Antibody Fv designs against a cytochrome c domain-containing protein

The starting design is an antibody Fv modelled against a mostly loop-built surface of a cytochrome c domain-containing protein from an Acidiferrobacteraceae bacterium. Every structure and effect here comes from predicting and comparing interfaces, not from measurement. Residues are numbered sequentially along each chain, and binder residues are marked heavy or light.

Starting design: VH: EVKLVESGGGLVQPGGSLRLACATSGFTFSDYRMSWVRQPPGKALEWLGFIRSESNGLTTEYSASVKGRFTISRDNSQSSLYLQMNTLRAEDSATYYCARYHGQGGNDLDYWGQGTLVTVSA VL: DIVMTQSPSSLAVSAGEKVTMNCKSSQSLYEPVFQKYTLAWYQQKPGQSPKLLIYWASNRASGVPDRFTGSGSGTDFALTISSVQAEDLAVYYCKQSYSSFTFGGGTKLEIK

Target: MLLTCFATNVQATTEAEQGFELARALCSRCHVIGDYNRMGGIGNSPSFPWMVKSLDWEERFRTFYTRRPHPVFVRVPGYPRWSDVDPYYPPFEIKPHEIELITEYAGTLR

Co-folded model of the target and the binder:
């Protein structure tokens, strides 16, 4: 029986790699997410490498959408919108499993 | 009103050291990434490096021209930015500016100090 | 490193004239996350520190008059002053912030 999972799937990406692409697309405007954008970010948005140093980092990543400024422009299906204020940035939707993928990526920065 | 004021410039011999300071007011200093930029007399601006905010771990990035010789630091309790310059060379002669990165993101410097002149000559 | 080339190195015009100065980068400055070009323009009047005029190639910084317009894409950028005033006497620098932050050599604008 041939084990072909790596040899036949050049499109296979780890959960951490998928999480990186989501963080790049959705978070990197404000947050430094790693070496990718170490020259960027905004001054009062903590970097992912810094955030993962706290003991509660996983919970904080999984609940990020509840903390300012995220309620203004982030939508999570199945959860009420936290703010009616018009967003400064284009709003985006993020699914719970996508939040888990970003969290997996962030864990690789520990 | 946002204000940045550099000090500590002067005449120094090659191989010497000098420490510049930048006193700031009118904004929450600890929230902002800060930079040093220099300009030799009659020449273009040159970015030297930056220091990240407290929430980004106070880490630094440097241009290749000064890495290993210059050190950027900050004291958030005094809203002050510093540049320690070691092993000075004649080509380090310039007006040195401190500057603040735009608070809305990006990599552009929205407020600058008036500069302090450093002259390195034998 | 990204090389930034400005042209012309200097020019002189009469008040009220339109001027355009150019900035060329050695590679594209497009940042797909922001969907913007990471190019800024700074003004430095004689004896003064630089002042941010334009960021993201075409966005005016706070307090910058409407006569200043940034344009361009890819590797080719321009700063246009639609009706030059005496107070616009300065050197104008472009800066890339795509990587390792580099300024151009400057364009000196003189008013007759």
């Amino acid at each position: 029986m041939l084990l072909t999972c790596f040899a036949t799937n050049v499109q296979a990406t780890t959960e951490a790699e998928q999480g990186f692409e989501l963080a790049r697309a959705l978070c990197s405007r404000c947050h430094v997410i790693g070496d990718y954008n170490r020259m960027g970010g905004i001054g009062n948005s903590p970097s992912f490498p810094w955030m993962v140093k706290s003991l509660d980092w996983e919970e904080r990543f999984r609940t990020f959408y509840t903390r300012r400024p995220h309620p203004v422009f982030v939508r999570v299906p199945g959860y009420p919108r936290w703010s009616d204020v018009d967003p400064y940035y284009p709003p985006f939707e993020i699914k719970p499993h996508e939040i888990e993928l970003i969290t997996e990526y962030a864990g690789t920065l520990r | 009103e946002v204000k940045l004021v550099e000090s500590g410039g002067g005449l120094v011999q090659p191989g010497g050291s000098l420490r510049l300071a930048c006193a700031t007011s009118g904004f929450t200093f600890s929230d902002y990434r800060m930079s040093w930029v220099r300009q030799p007399p009659g020449k273009a601006l040159e970015w030297l490096g930056f220091i990240r905010s407290e929430s980004n771990g106070l880490t630094t990035e440097y241009s290749a021209s000064v890495k290993g010789r210059f050190t950027i630091s900050r004291d958030n309790s005094q809203s002050s930015l510093y540049l320690q310059m070691n092993t000075l060379r004649a080509e380090d002669s310039a007006t040195y500016y401190c500057a603040r990165y735009h608070g809305q993101g990006g990599n552009d410097l929205d407020y600058w100090g008036q500069g302090t002149l450093v002259t390195v000559s034998a | 490193d990204i090389v930034m080339t400005q042209s012309p190195s200097s020019l002189a015009v009469s008040a009220g004239e339109k001027v355009t100065m150019n900035c060329k980068s050695s590679q594209s400055l497009y940042e797909p996350v922001f969907q913007k070009y990471t190019l800024a323009w700074y003004q430095q009047k004689p004896g003064q520190s630089p002042k941010l005029l334009i960021y993201w190639a075409s966005n005016r910084a706070s307090g910058v008059p409407d006569r200043f317009t940034g344009s361009g894409s890819g590797t080719d950028f321009a700063l246009t002053i639609s009706s030059v005033q005496a107070e616009d006497l300065a050197v104008y620098y472009c800066k890339q912030s795509y990587s390792s932050f580099t300024f151009g050599g400057g364009t000196k604008l003189e008013i007759k």

Heavy Trp47, Phe50 and Glu61 and light Phe101 surround target Met39, while heavy Arg33 and Asn107 hydrogen-bond to its backbone. Heavy Glu61 also forms a salt bridge with target Arg38. In CDR-H2, heavy Ser53, Ser55 and Asn56 bond to the target backbone between Gly43 and Ser47. In CDR-L1, light Val33 rests against target Arg24 and Arg29, and light Phe34 against the latter. Each candidate is made from, and compared with, the best design so far, called the parent.

Candidate 1. Per the model, binding after heavy p.Ser55Asn and light p.Val33Ile moves downward. In the parent, heavy Ser55 hydrogen-bonds with target Gly43 and Trp50 and lies against Pro46. Both replacements are larger and might crowd the site, but the candidate cannot be placed reliably enough to tell.

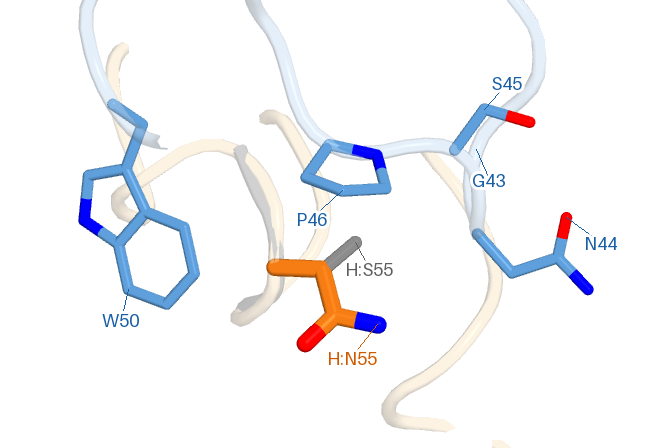
Heavy p.Ser55Asn, with the old side chain in gray, the new one in orange, and target Gly43 to Pro46 and Trp50 in blue. The close-ups each come from a single predicted structure, whose polar contacts are dashed; the text counts only contacts that most of the models share.

Candidate 2. Relative to the parent, heavy p.Arg33Lys and p.Ser55Asn leave the predicted association about the same. Lysine keeps the positive charge and could still donate a hydrogen bond to the backbone of target Met39, although the modelled placement is too uncertain to show this. The parent stays.

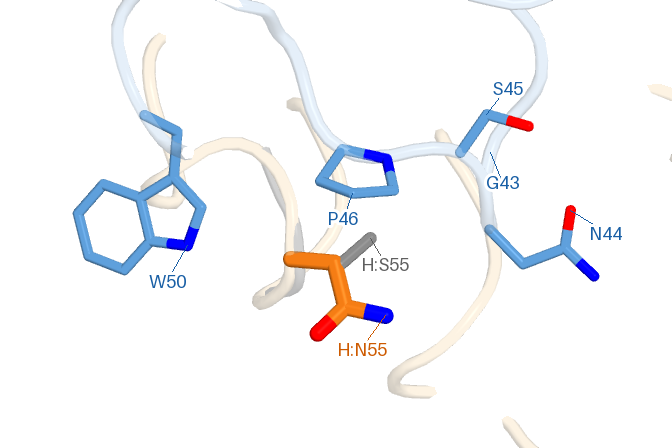
Heavy p.Ser55Asn beside target Gly43, Pro46 and Trp50.

Candidate 3. The mutant with light p.Pro32Asp and p.Tyr98His is predicted to be affinity-enhancing. Light Pro32 has no stable target contact, whereas the aspartate forms a salt bridge with Arg24, on a target helix. Light position 98 makes no lasting contact either way, and heavy Ser55 loses its packing with target Pro46. The new charge pair is the likeliest explanation, though neither change is tested alone. Both carry forward.

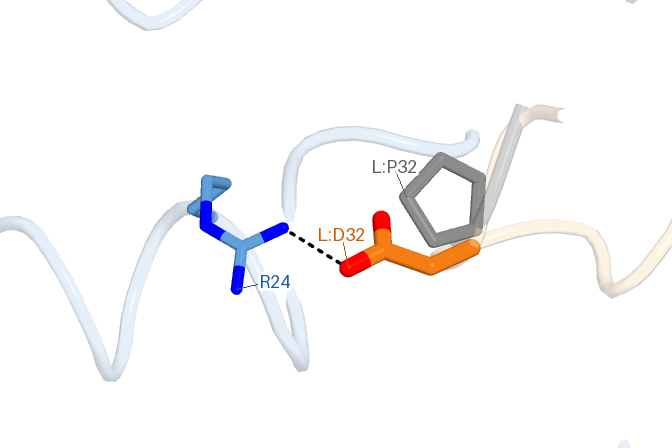
Light p.Pro32Asp with target Arg24.

Candidate 4. With heavy p.Arg33Lys and light p.Val33Ile, modelled binding falls below the parent's. The parent's heavy Arg33 now bonds to the backbone of both target Met39 and Gly40, a job suited to its broad guanidinium group. The candidate's own contacts are unresolved, so the loss cannot be traced to either change.

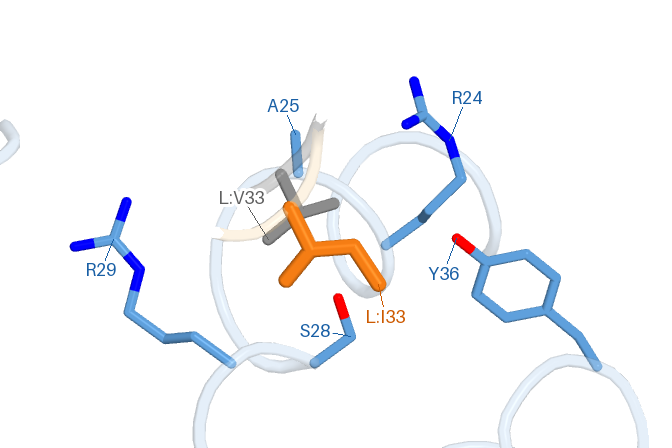
Light p.Val33Ile near target Arg24, Ser28, Arg29 and Tyr36.

Candidate 5. Heavy p.Arg33Ser and p.Gly103Asn greatly weaken the predicted association. Serine is probably too short to reach the target backbone as heavy Arg33 does. Heavy Gly103 only grazes target Ile42, but replacing a glycine can restrict the shape of CDR-H3. No dependable structure is available to check either idea.

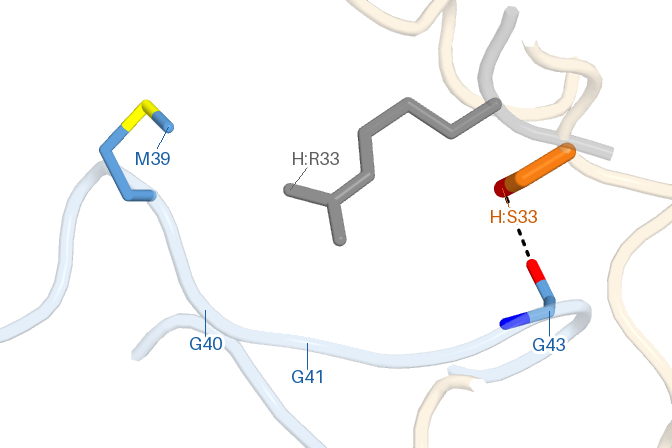
Heavy p.Arg33Ser with target Met39, Gly40, Gly41 and Gly43.

Candidate 6. The model classes heavy p.His102Asp with p.Gln104Leu as affinity-enhancing. Heavy position 102 has no persistent contact before or after. Heavy Gln104 brushes target Ile42, Tyr88 and Tyr89, and the leucine brushes only Ile42. The gains lie elsewhere: heavy Ser53 packs against target Gly43, heavy Asn56 bonds to that glycine's backbone, and light Glu31 bonds to target Tyr36. This suggests an indirect effect on how the Fv sits. Both changes join the parent.

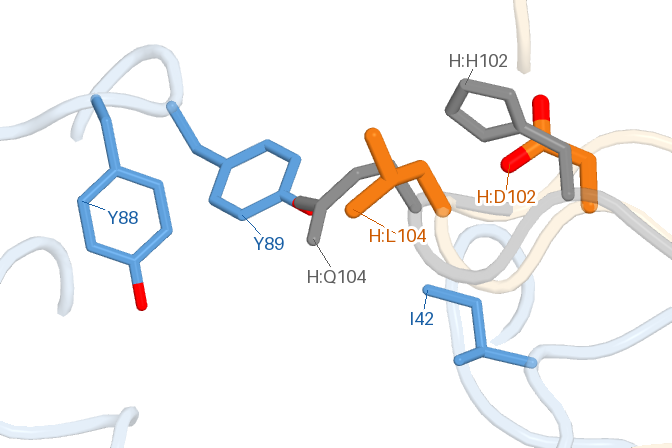
Heavy p.Gln104Leu and p.His102Asp with target Ile42, Tyr88 and Tyr89.

Candidate 7. After heavy p.Arg33Lys and p.Ser55Asn on this parent, computed binding moves downward. The lysine keeps the bond to the backbone of target Met39 and adds one to Gly40. The asparagine gives up serine's contacts with target Gly43 and Pro46 and bonds through its own backbone to Trp50, which may be a poor trade. The same pair is about neutral in candidate 2, so its effect appears to depend on the surrounding sequence.

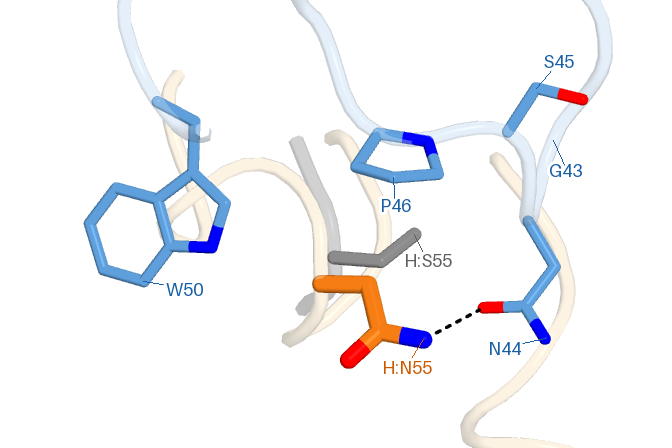
Heavy p.Ser55Asn alongside target Gly43 to Pro46 and Trp50.

Candidate 8. Relative to the parent, heavy p.Arg33Lys and light p.Phe34Leu sharply weaken the modelled association. The lysine still bonds to target Met39 and the leucine still meets target Arg29, but heavy Ser53 no longer packs against target Gly43. An aromatic face may suit arginine better than leucine does, though these modest contact differences hardly explain so large a drop.

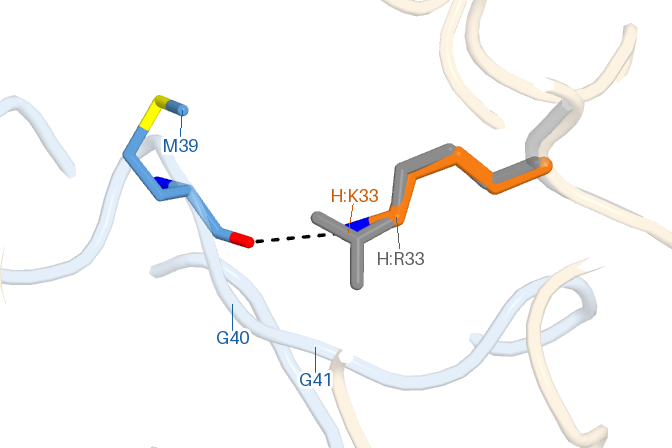
Heavy p.Arg33Lys with target Met39, Gly40 and Gly41.

Candidate 9. The mutant with heavy p.Ser53Ala and light p.Val33Ile is predicted to be affinity-reducing. Alanine stays against target Gly43 but lacks the hydroxyl that bonds to its backbone. The isoleucine leaves target Arg24, keeps Arg29 and reaches Ser28, Tyr36 and Asn37. Either the missing hydrogen bond or the shifted packing could be responsible.

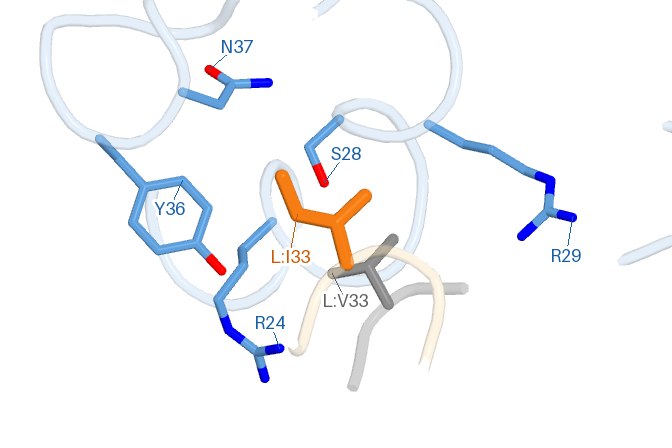
Light p.Val33Ile among target Arg24, Ser28, Arg29, Tyr36 and Asn37.

Candidate 10. Per the model, binding after heavy p.Ser55Asn and light p.Lys36Arg moves steeply downward. The asparagine again exchanges target Gly43 and Pro46 for Trp50, while light position 36 has no stable contact in either form. Heavy Asn56 gains a bond to target Ser47 but loses the one to Gly43. Packing is also lost between heavy Ser53 and target Gly43, and between light Val33 and target Arg29, suggesting a disturbance across both chains.

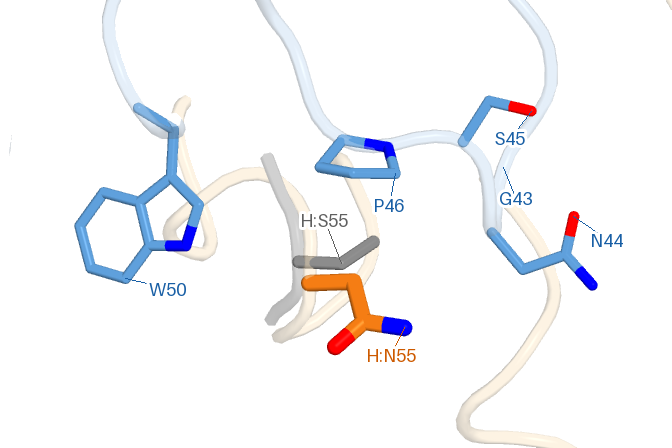
Heavy p.Ser55Asn near target Gly43, Asn44, Ser45, Pro46 and Trp50.

Candidate 11. Heavy p.Gly106Thr and light p.Glu31Asp greatly strengthen the predicted association. Neither new residue holds a steady target contact, and shortening light Glu31 removes its bond to target Tyr36. The backbone of target Ser47 switches partners, from heavy Asn56 to the backbone of heavy Ser55. Threonine might stiffen CDR-H3, but the contacts do not account for the size of the gain. Both changes are kept.

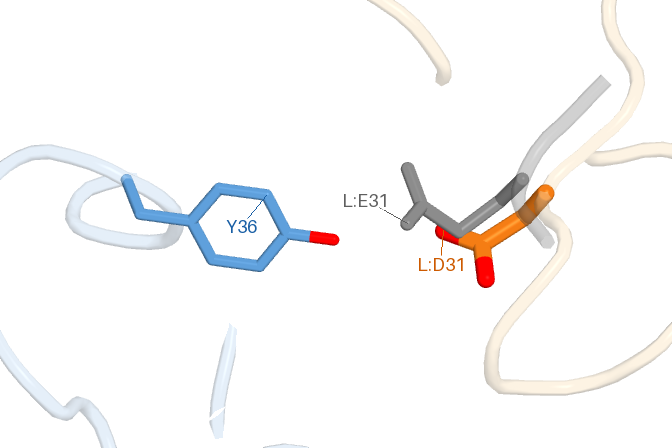
Light p.Glu31Asp with target Tyr36.

Candidate 12. On the new parent, the model classes heavy p.Ser55Asn with light p.Val33Ile as affinity-reducing. The asparagine still meets target Pro46 and bonds to Trp50, but serine's bonds to target Gly43 and Ser47 disappear. The isoleucine keeps valine's packing and adds a bond from its backbone to target Arg29, and heavy Arg33 gains one to target Gly40. These additions apparently fail to offset the losses in CDR-H2.

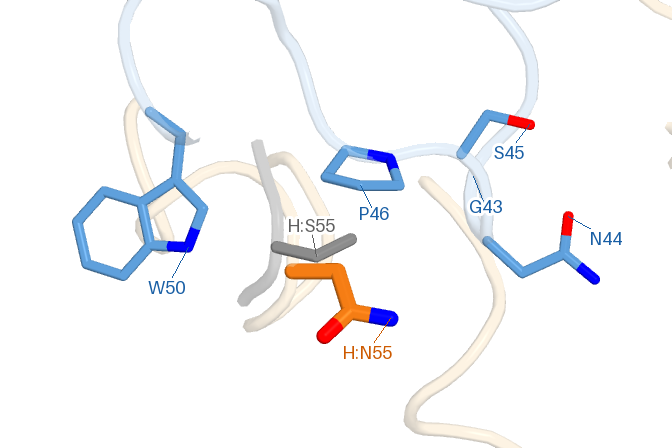
Heavy p.Ser55Asn with target Gly43, Ser45, Pro46 and Trp50.

Candidate 13. With heavy p.Phe50Ile and p.Asn56Lys, computed binding drops far below the parent's. The isoleucine still touches target Met39. The lysine retains asparagine's contacts and extends to target Val32, Gly41 and Ile42. However, heavy Asp31 loses its backbone bond with target Asn44, and heavy Arg33 and Ser53 lose their packing against target Gly40 and Gly43, respectively. The longer side chain may win its contacts by displacing its neighbours.

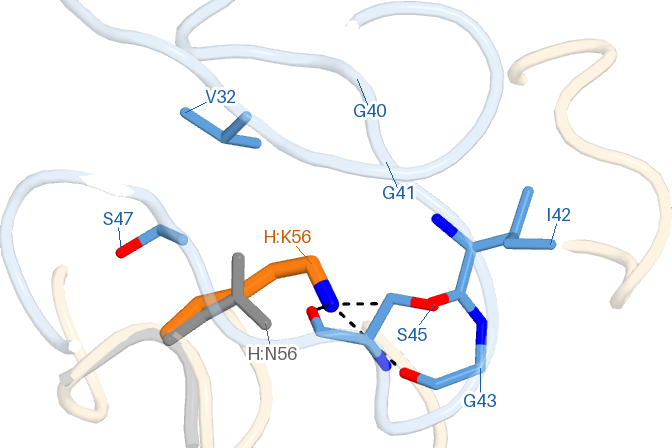
Heavy p.Asn56Lys with target Val32, Gly40 to Gly43, Ser45 and Ser47.

Candidate 14. Relative to the parent, heavy p.Arg33Trp and p.Phe50Leu weaken the modelled association. Tryptophan covers target Val32, Met39 and Gly40 but does not reproduce arginine's hydrogen bond to the Met39 backbone. Leucine remains against that methionine, without an aromatic ring. Losing either the bond or the ring could outweigh the added packing.

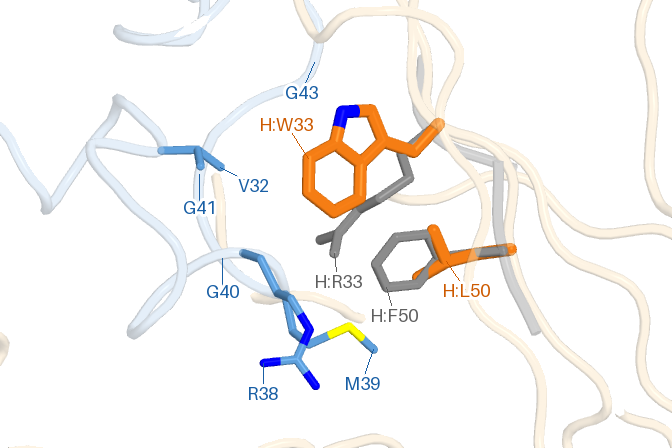
Heavy p.Arg33Trp and p.Phe50Leu with target Val32, Arg38, Met39 and Gly40.

Candidate 15. The mutant with heavy p.Leu104Ile and light p.Phe101Arg is predicted to be roughly affinity-neutral. Isoleucine skims target Ile42 just as leucine does. The arginine replaces packing against target Met39 with a bond to its backbone, while heavy Asn107 loses its own bond there and heavy Arg33 gains one to target Gly41. The exchanges seem to cancel, and the parent stays.

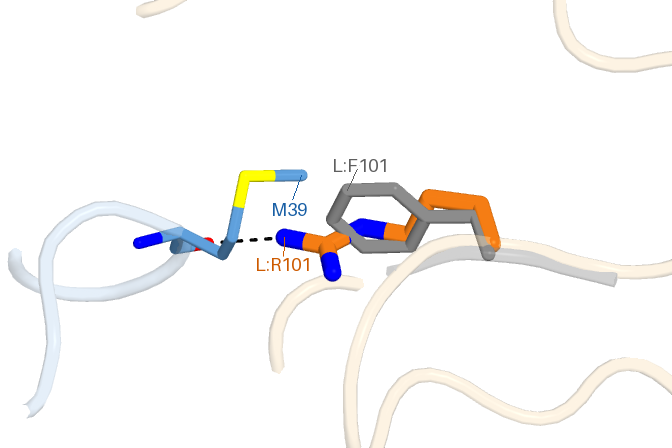
Light p.Phe101Arg with target Met39.

Candidate 16. Per the model, binding after heavy p.Arg33Lys and light p.Phe34Trp moves downward. The lysine bonds to the backbone of target Met39 and Gly40 but lacks arginine's packing against that glycine. Tryptophan rests on target Arg29 as phenylalanine does. Such similar contacts leave the cause unclear.

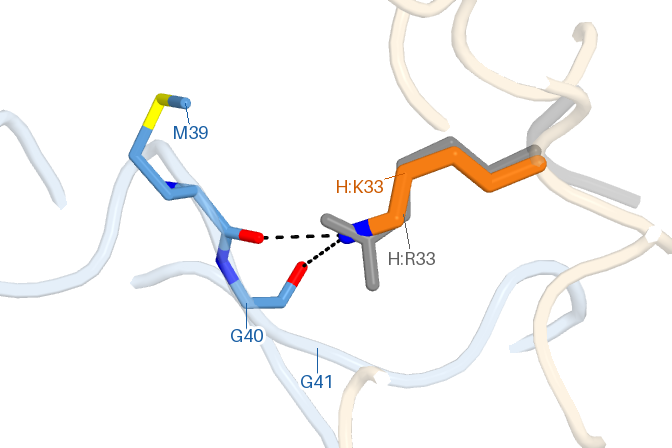
Heavy p.Arg33Lys beside target Met39 to Gly41.

The best design overall is candidate 11, which has a confidently modelled interface and is predicted to bind far better than the start. It carries heavy p.His102Asp, p.Gln104Leu and p.Gly106Thr, and light p.Glu31Asp, p.Pro32Asp and p.Tyr98His.

Final design: VH: EVKLVESGGGLVQPGGSLRLACATSGFTFSDYRMSWVRQPPGKALEWLGFIRSESNGLTTEYSASVKGRFTISRDNSQSSLYLQMNTLRAEDSATYYCARYDGLGTNDLDYWGQGTLVTVSA VL: DIVMTQSPSSLAVSAGEKVTMNCKSSQSLYDDVFQKYTLAWYQQKPGQSPKLLIYWASNRASGVPDRFTGSGSGTDFALTISSVQAEDLAVYYCKQSHSSFTFGGGTKLEIK

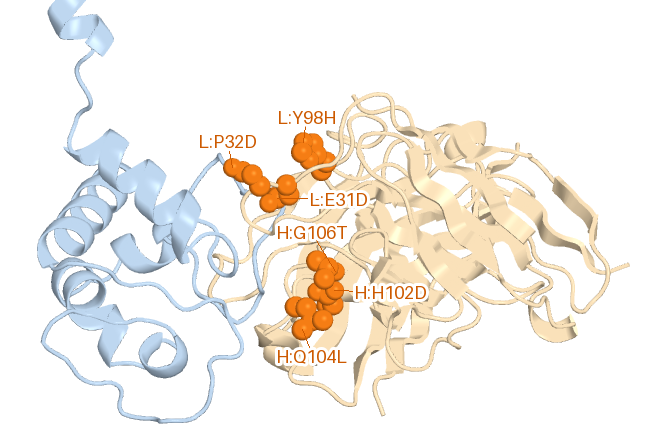
The final complex, with the target in pale blue, the binder in pale orange and side chains that differ from the start as orange spheres.

The predictions favor a binder that encloses target Met39 and hydrogen-bonds to the glycine-rich loop beyond it, where the backbone is easy to reach. Aromatic heavy Trp47 and Phe50 and light Phe101 supply the enclosure, although arginine is tolerated at light 101 in one pairing. The backbone bonds come from heavy Asp31, Arg33, Arg52 and Asn107, and from the small polar heavy Ser53, Ser55 and Asn56. Acidic heavy Glu61 and light Asp32 complement target Arg38 and Arg24, while compact light Val33 and aromatic Phe34 cover target Arg29.

The predicted gains all come from pairs of changes at CDR-H3 and light-chain loop positions with little initial contact. The predictions argue against enlarging heavy Ser55, heavy Asn56 or light Val33, removing the hydroxyl of heavy Ser53, or replacing heavy Arg33, heavy Phe50 or light Phe34, though no change is tested alone. They favor keeping the backbone bonds intact and tuning the edges of the interface over adding bulk at its centre.